# Engineering a Nanobody Against an Acyl Carrier Protein

An arginine stood out on a helix of the target, an acyl carrier protein from Verrucomicrobiota. The starting binder, a 123-residue nanobody, met this one side chain with a glutamate, a tyrosine and a leucine. All structures and binding effects described here were predicted by computation, and none was measured.

Target sequence: MPDSRLPRLQRIFRDVLDEPSLQLAEDFSTAAHPEWDSVVMVQIVLAVEQEFGCELEMAQVAEIKSVADILRCLP

Starting nanobody: QVQLVESGGGLAKPGGSLRLSCVATGTDSDYLVKGWYRQAPGKDRELVAEIFEDGETYYADSVKGRFTISRDDAKNAVYLQMSDLKSEDTAVYYCNIVKSVTEGEVLGLEEYWGQGTRVTVSS

Here is the predicted structure of the unmutated complex.
Amino acid sequence: MPDSRLPRLQRIFRDVLDEPSLQLAEDFSTAAHPEWDSVVMVQIVLAVEQEFGCELEMAQVAEIKSVADILRCLP
Amino acid sequence: QVQLVESGGGLAKPGGSLRLSCVATGTDSDYLVKGWYRQAPGKDRELVAEIFEDGETYYADSVKGRFTISRDDAKNAVYLQMSDLKSEDTAVYYCNIVKSVTEGEVLGLEEYWGQGTRVTVSS
């Protein structure tokens, strides 16, 4: 099955980072992208919860280092 | 060679309707999402509507209730029915197809874009 969650995350990241040409992949990480700071992390988590109808626990959010980590938190 | 060809743009009066079409050639019909974006003069390109391979749709708030996205997978096509057009809908409209790609076992996305079709809504 195609994984439509990644294009939804790309839209979210493009919006939050104000980078309409951003290309997302699973290995997109906080280590490689300092623009993904603590403020951006909060905005991304809120947008993810709204998009996917879920609630991420604080312990889950603390472990997010990459887009792959976000994908593992989704239903 | 992948090509996306948009058509259906043109001039409309406020309250009018247009139907945009986009047909893809040079690629199979597998996709994650197809969509329509628009770019007005002096503004950034914005998402208008998306349709996912499972049929789920998304609409920007500015077009909800007025625009409808649809598809014909046998023709490798995506459409945008625009109704109740307003001057703020004036823009170049681009179709977009997003496919998955794996590069070195990393899942990513590959995007294809059309050349755009101009829509002008004027009184």

Numbering runs sequentially along each chain, without an antibody scheme, and residues belong to the binder unless identified as the target's.

That arginine was target Arg11, which together with target Arg8 faced the nanobody's second binding loop, CDR2. CDR1 lay near target Pro7, while CDR3 reached from Leu6, Gln10 and Arg14 on the target's helix to its loop residues Glu26 and Asp27. Each trial modified the best design so far, called the template.

## Trial 1. Positions 50 and 111

The predicted consequence of Glu50→Asp with Glu111→Pro was essentially preserved binding. The shorter Asp50 lost the salt bridge to target Arg11, and Pro111 gave up the one to target Arg14, only grazing target Gln23. Neither bridge therefore seemed essential in this setting. The starting design remained the template.

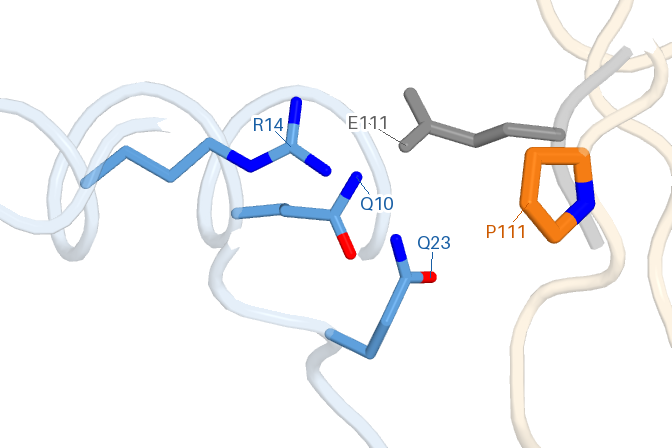
Glu111→Pro near target Gln10, Arg14 and Gln23, with the old side chain gray, the new one orange and target residues blue. Dashes in these pictures mark polar contacts in a single prediction; some don't hold up in repeat predictions, and the text doesn't count them.

## Trial 2. Positions 52 and 103

Against the template, Phe52→Tyr with Glu103→Val was predicted to give a far better binder. Phe52 had rested on target Arg8. Tyrosine kept that contact, reached target Ser4 and formed a hydrogen bond to target Arg11. Position 103 made no lasting contact before or after. The added hydroxyl, a suitable partner for arginine, offered the likelier explanation, although the substitutions were not tested separately. Both entered the template.

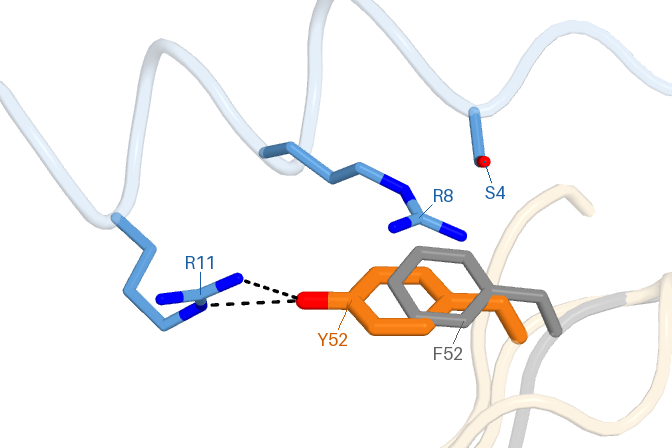
Phe52→Tyr with target Ser4, Arg8 and Arg11.

## Trial 3. Positions 52 and 107

Tyr52→Glu with Leu107→Tyr registered a large regression in predicted binding. The variant could not be placed reliably on the target, so its contacts were unknown. It had lost both the ring lying against target Arg8 and the leucine fitted against target Leu6 and Glu26, and either loss could have mattered. Neither substitution was kept.

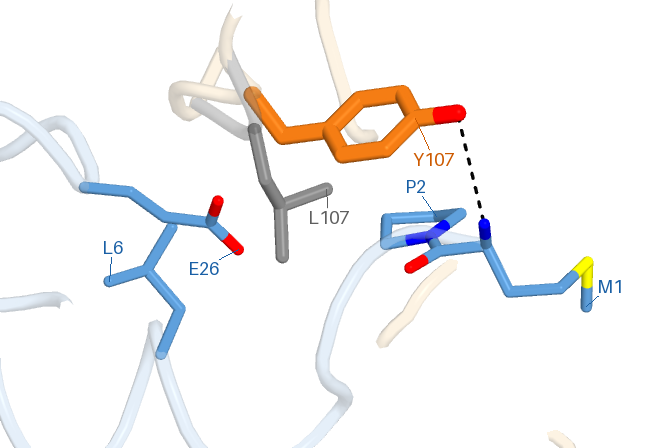
Leu107→Tyr with target Met1, Pro2, Leu6 and Glu26.

## Trial 4. Positions 106 and 108

The variant carrying Val106→Tyr and Gly108→Gln was expected to bind worse. Tyr106 leaned on target Asp27 as valine had. Gln108 settled against target Ala25, which glycine had only brushed, and Glu111 gained a hydrogen bond to target Gln10. These contacts did not explain the decline, though the loop may have needed glycine's backbone freedom. The template was retained.

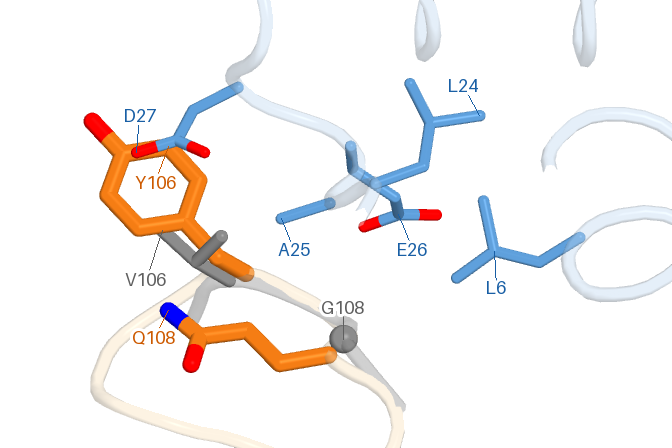
Val106→Tyr and Gly108→Gln with target Leu6 and Leu24 through Asp27.

## Trial 5. Positions 53 and 111

Glu53→Leu and Glu111→Gln were introduced, and the computed outcome was a decline in binding. Position 53 stayed against target Pro2. Gln111 exchanged the salt bridge for hydrogen bonds to the target's Arg14, Gln23 and Ser21 backbone. Elsewhere, Tyr52 traded target Ser4 for Pro7, Leu107 lost a hydrogen bond to target Glu26, and Leu109 gained a backbone bond to target Leu24. The rearrangement may have cost more than it supplied, and the pair was dropped.

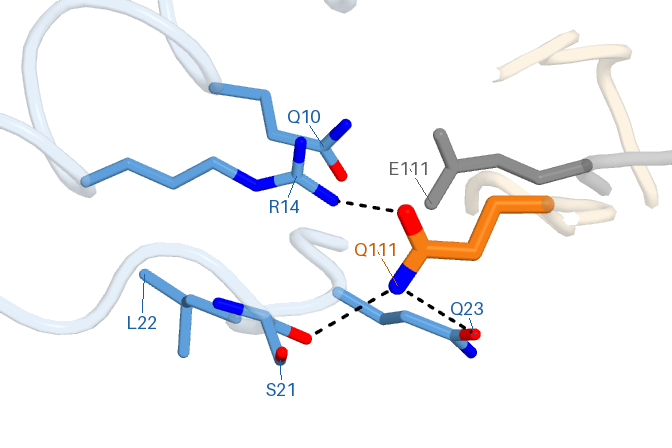
Glu111→Gln with target Gln10, Arg14 and Ser21 through Gln23.

## Trial 6. Positions 56 and 58

The modelled consequence of Glu56→Lys with Tyr58→Phe was weakened binding. Lysine put a positive charge beside target Arg8, where glutamate had formed a salt bridge. Phe58 still lay against target Arg11, and Glu111 gained a hydrogen bond to target Gln10. Charge repulsion was the most plausible cause, although the missing hydroxyl could have contributed. The template stood.

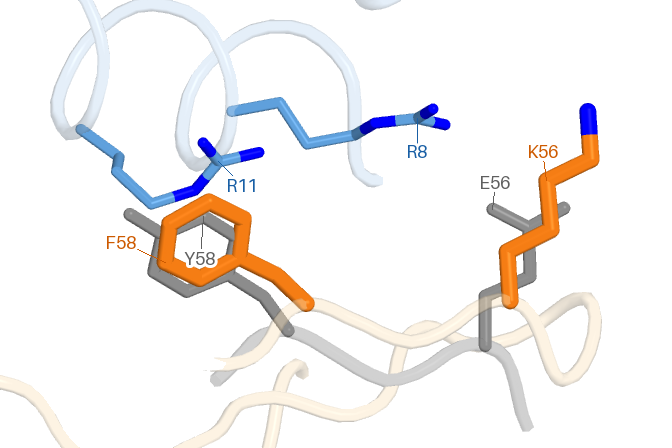
Glu56→Lys and Tyr58→Phe with target Arg8 and Arg11.

## Trial 7. Positions 52, 53 and 54

Relative to the template, Tyr52→Phe, Glu53→Leu and Asp54→Glu were predicted to leave a poorer binder. Phe52 stayed against target Ser4 and Arg8 but lost the hydrogen bond to target Arg11, and Leu53 left target Pro2. Asp54 had formed a salt bridge with target Arg8, whereas the longer glutamate merely skimmed target Asp3. The lost polar contacts probably mattered, suggesting that an acid's reach counted as well as its charge. Nothing was carried forward.

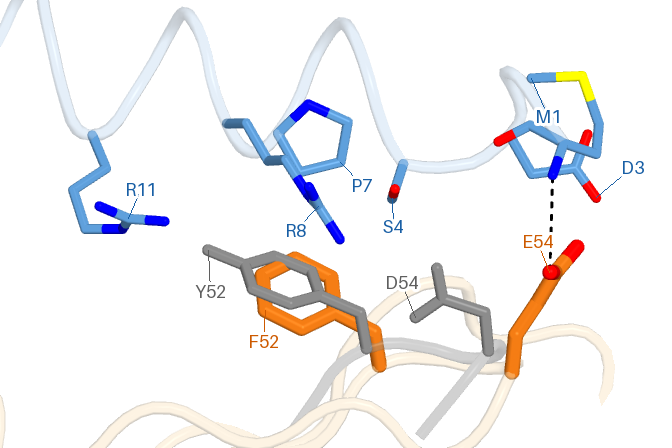
Tyr52→Phe and Asp54→Glu with target residues including Asp3, Ser4, Arg8 and Arg11.

## Trial 8. Positions 53, 108 and 109

Glu53→Tyr, Gly108→Val and Leu109→Gln marked a steep fall in computed binding. Tyr53 remained on target Pro2, while Val108 lost glycine's faint contacts. Gln109 still touched target Leu6 and Pro7, adding hydrogen bonds to the target's Gln10 and Leu24 backbone. Those bonds may not have repaid the cost of burying an amide against nonpolar residues, and valine may have strained the loop. The variant was set aside.

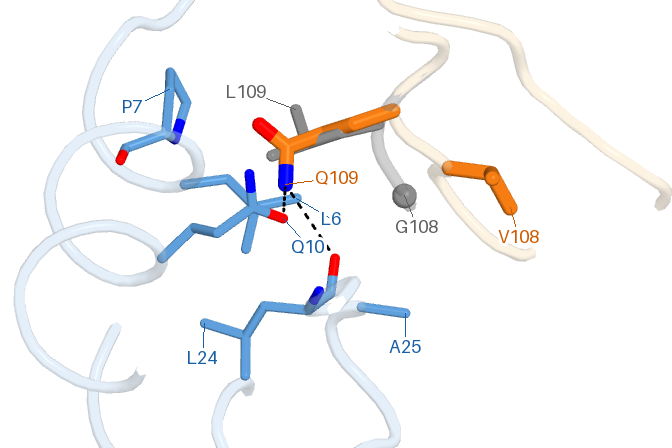
Leu109→Gln and Gly108→Val with target Leu6, Pro7, Gln10, Leu24 and Ala25.

## Trial 9. Positions 52, 58 and 109

The Tyr52→Phe, Tyr58→Arg and Leu109→Phe variant was predicted to bind far worse. No dependable complex emerged. Judging from the template, the changes removed a hydrogen bond to target Arg11, brought positive charge near that arginine and possibly crowded target Leu6, Pro7 and Gln10. Their effects could not be separated, and none was kept.

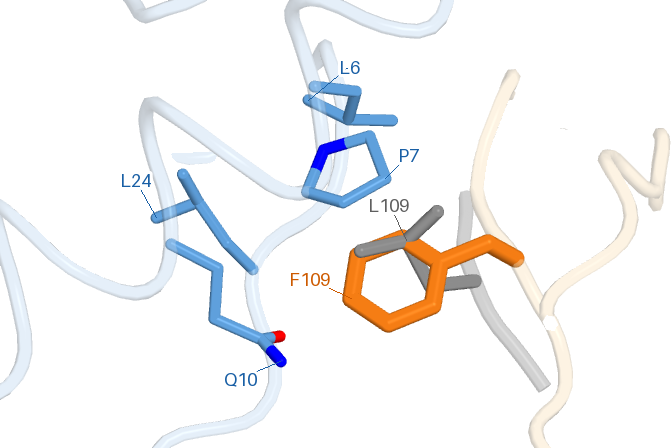
Leu109→Phe with target Leu6, Pro7, Gln10 and Leu24.

## Trial 10. Positions 32, 56 and 58

Leu32→Ile, Glu56→Val and Tyr58→Arg were made together, and predicted binding declined sharply. The variant's position on the target was uncertain. Previously, Leu32 had touched target Asp3 and Pro7, Glu56 had paired with target Arg8, and Tyr58 had flanked target Arg11. Removing an acid and adding a base probably made CDR2 a poor match for these arginines. The template was unchanged.

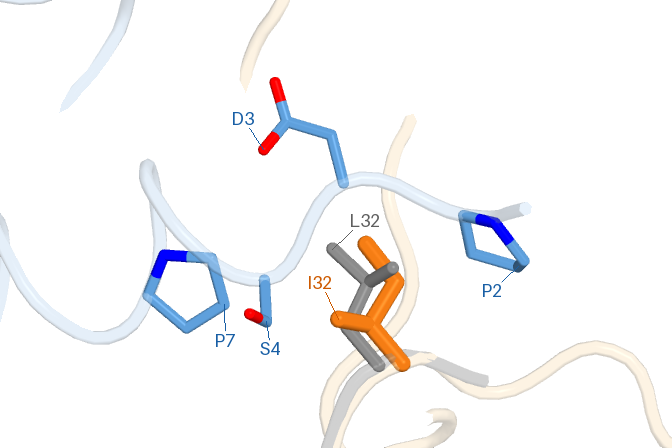
Leu32→Ile with target Pro2, Asp3, Ser4 and Pro7.

## Trial 11. Positions 52, 106 and 107

The expected consequence of Tyr52→Pro, Val106→Ile and Leu107→Asn was greatly weakened binding. Without a trustworthy structure, only the old contacts offered clues. Proline could not reproduce tyrosine's hydrogen bond to target Arg11, and polar asparagine seemed an unlikely partner for target Leu6. Isoleucine was a milder change beside target Asp27. All were discarded.

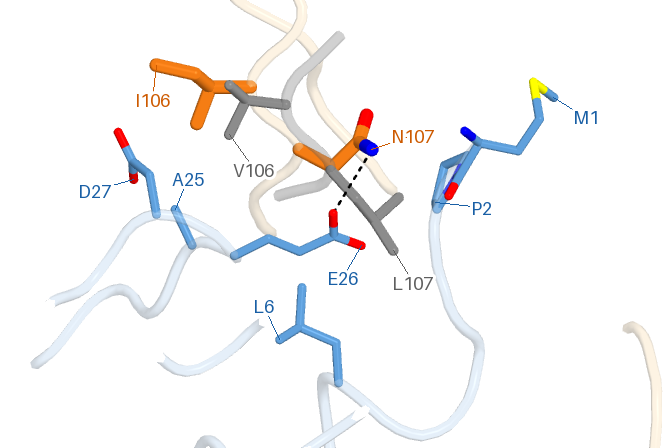
Leu107→Asn and Val106→Ile with target residues including Leu6, Ala25, Glu26 and Asp27.

## Trial 12. Positions 53, 56 and 98

Against the template, Glu53→Leu, Glu56→Asp and Val98→Ile were predicted to yield a better binder. Leu53 lost contact with target Pro2, Asp56 preserved the salt bridge to target Arg8, and Ile98 just reached target Gln10, where valine had made no stable contact. The shorter acid may have held its bridge with less loss of mobility, but no substitution could be credited alone. Leu53 had also appeared in the unsuccessful trials 5 and 7. This variant became the template.

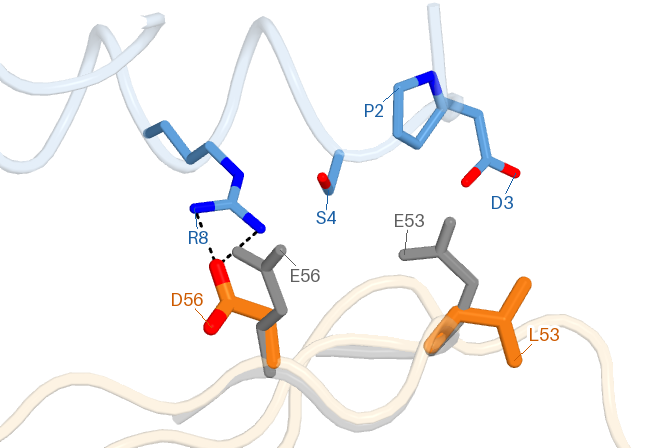
Glu53→Leu and Glu56→Asp with target Pro2, Asp3, Ser4 and Arg8.

## Trial 13. Positions 58 and 108

Tyr58→Ser with Gly108→Thr registered a major regression from the new template in modelled binding. Serine scarcely reached target Arg11, against which the ring had offered a broad surface. Thr108 pressed on target Ala25, as glutamine had in trial 4. Lost aromatic packing, a less flexible CDR3 or both could have been responsible. Neither substitution was adopted.

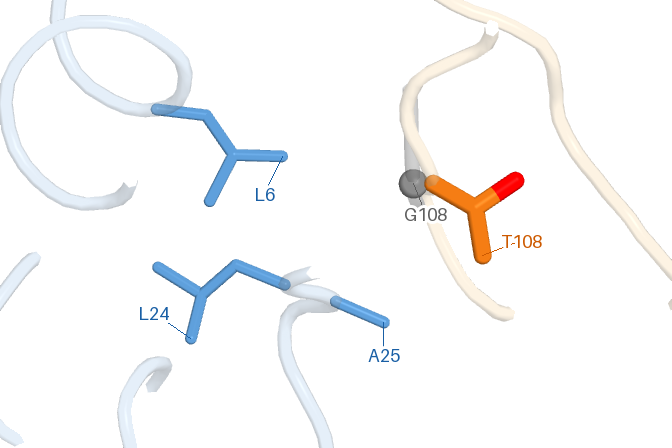
Gly108→Thr with target Leu6, Leu24 and Ala25.

## Trial 14. Positions 53, 106 and 109

The Leu53→Val, Val106→Ser and Leu109→Ile variant was computed to bind much worse. Val53 picked up target Pro2 and Ile98 reached target Pro7, but Ser106 left target Asp27 and only grazed its neighbour Glu26. Although Ile109 kept leucine's partners, Leu107 came away from target Leu6 and Glu111 lost a hydrogen bond to target Gln23. A smaller residue at 106 or altered branching at 109 may have unseated CDR3. The template was kept.

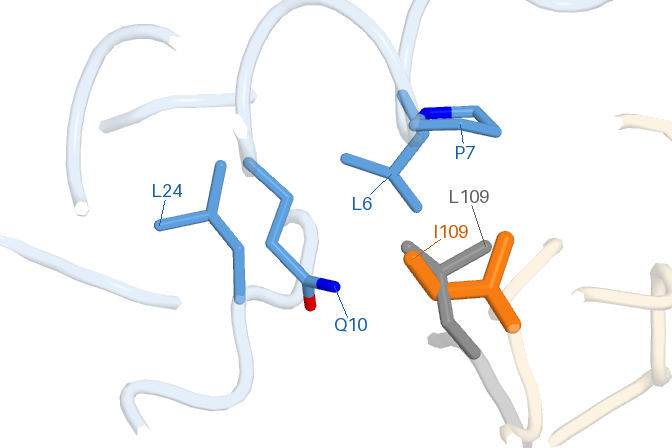
Leu109→Ile with target Leu6, Pro7, Gln10 and Leu24.

## Trial 15. Positions 31 and 32

CDR1 received Tyr31→Ile and Leu32→Ala, and the predicted outcome was a decline in binding. Neither residue at 31 engaged the target steadily. Ala32 touched target Pro2 in place of Asp3 and Pro7. New contacts from Asp30 to target Pro2 and from Ile98 to target Pro7 apparently did not compensate, though an indirect effect of Ile31 was also possible. The pair was rejected.

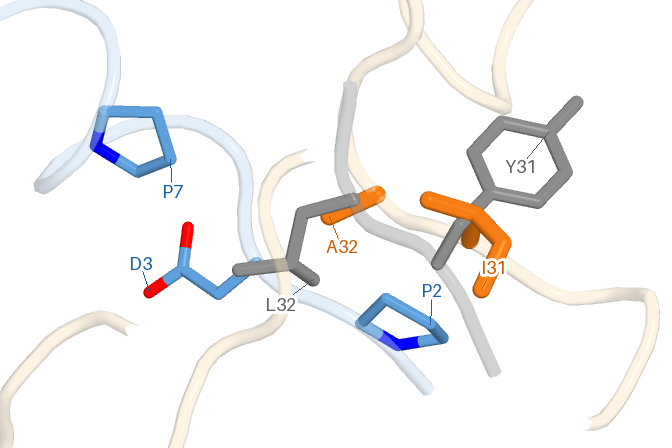
Leu32→Ala and Tyr31→Ile with target Pro2, Asp3 and Pro7.

## Trial 16. Positions 31 and 100

The computed consequence of Tyr31→Ile with Ser100→Asn was weaker binding. Neither original residue had a persistent target contact, and Asn100 added only a glancing one with target Pro2, so the contacts left the result unexplained. Because trial 15 shared Ile31, Tyr31 may have helped to shape CDR1. The template stayed in place.

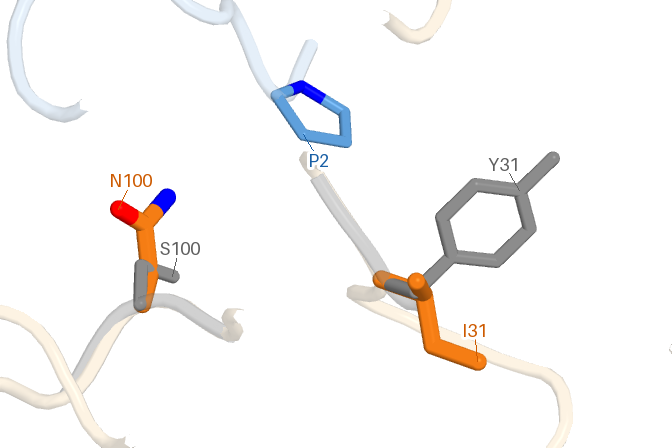
Ser100→Asn and Tyr31→Ile with target Pro2.

## Trial 17. Positions 56 and 109

Compared with the template, Asp56→Thr and Leu109→Phe were predicted to leave a far poorer binder. The complex could not be modelled with confidence. Threonine lacked the charge that had paired with target Arg8, and phenylalanine, as in trial 9, may have been too bulky beside target Leu6 and Pro7. Both were dropped.

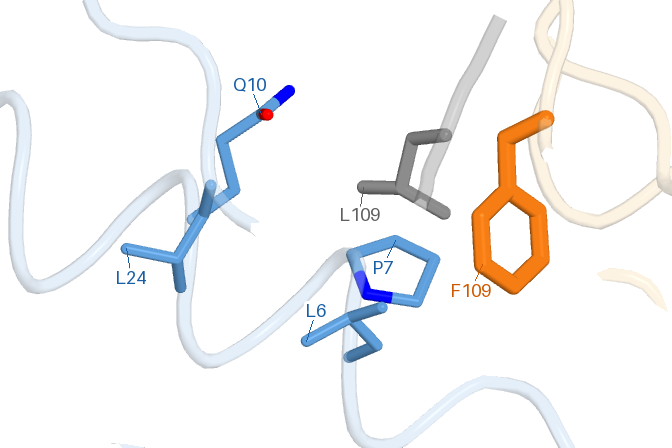
Leu109→Phe, superimposed on the template's pose, with target Leu6, Pro7, Gln10 and Leu24.

## Trial 18. Positions 52, 54 and 107

Tyr52→Met, Asp54→Pro and Leu107→Ile amounted to a large setback in predicted binding. No convincing bound arrangement was found. The CDR2 substitutions removed the hydroxyl directed at target Arg11 and an acid paired with target Arg8. Isoleucine, which branches close to the main chain, might also have disturbed the backbone hydrogen bond to target Glu26. The template was retained.

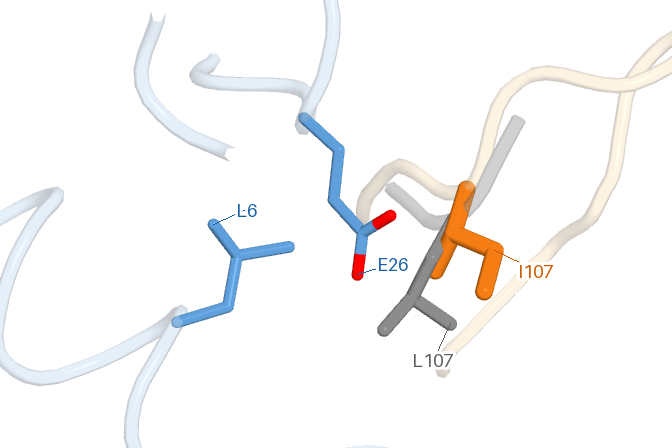
Leu107→Ile with target Leu6 and Glu26.

## Trial 19. Positions 50, 52 and 109

The Glu50→Val, Tyr52→Phe and Leu109→Trp variant was expected to bind far worse. Its placement was too doubtful to assign contacts. Valine and phenylalanine could not supply the former salt bridge and hydrogen bond to target Arg11, while tryptophan probably overfilled leucine's place on the target helix. None was carried forward.

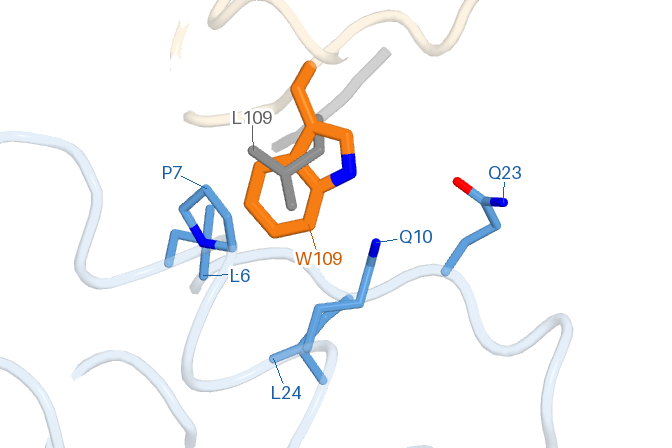
Leu109→Trp, superimposed on the template's pose, with target Leu6, Pro7, Gln10, Gln23 and Leu24.

## The resulting design

The best design came from trial 12 and carried Phe52→Tyr, Glu53→Leu, Glu56→Asp, Val98→Ile and Glu103→Val. It was predicted to bind far better than the starting nanobody, although confidence in its modelled interface was only moderate.

Final sequence: QVQLVESGGGLAKPGGSLRLSCVATGTDSDYLVKGWYRQAPGKDRELVAEIYLDGDTYYADSVKGRFTISRDDAKNAVYLQMSDLKSEDTAVYYCNIIKSVTVGEVLGLEEYWGQGTRVTVSS

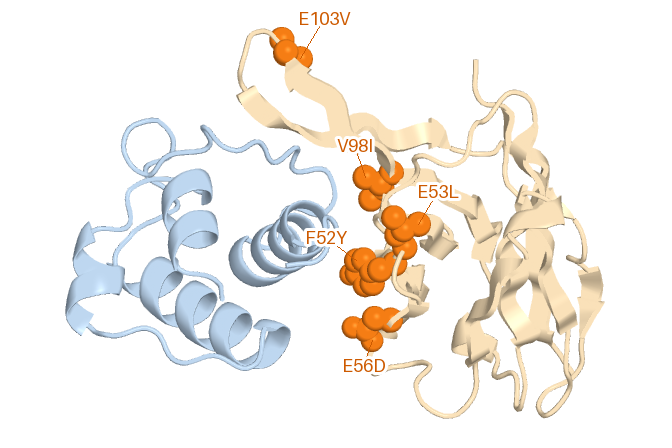
The final complex, with the target pale blue, the binder pale orange and side chains that differ from the start as orange spheres.

## What the target asked of a binder

Around target Arg8 and Arg11, the predictions favored acids and aromatic rings. Asp54 and Asp56 paired with target Arg8, while Leu47, Glu50 and Tyr58 surrounded target Arg11. Tyr52 linked these groups, lying against the first arginine and hydrogen bonding to the second. The salt bridges from Glu50 and from Glu111, the partner of target Arg14, appeared more negotiable, at least in the starting design.

Around target Leu6 and Pro7, the predictions favored leucines at 32, 107 and 109, supported by Val33. The preferred CDR3 also kept Val106 against target Asp27, a backbone hydrogen bond from Leu107 to target Glu26, and glycine at 108.

Because substitutions always came in groups, the features to avoid remained inferences: positive charge or lost acids near target Arg8, loss of the rings at 52 and 58, any side chain at 108, and polar, aromatic or differently branched replacements for the CDR3 leucines. Extra hydrogen bonds alone did not ensure a gain, and the predictions favored designs that preserved both the charge pairing and the close nonpolar fit.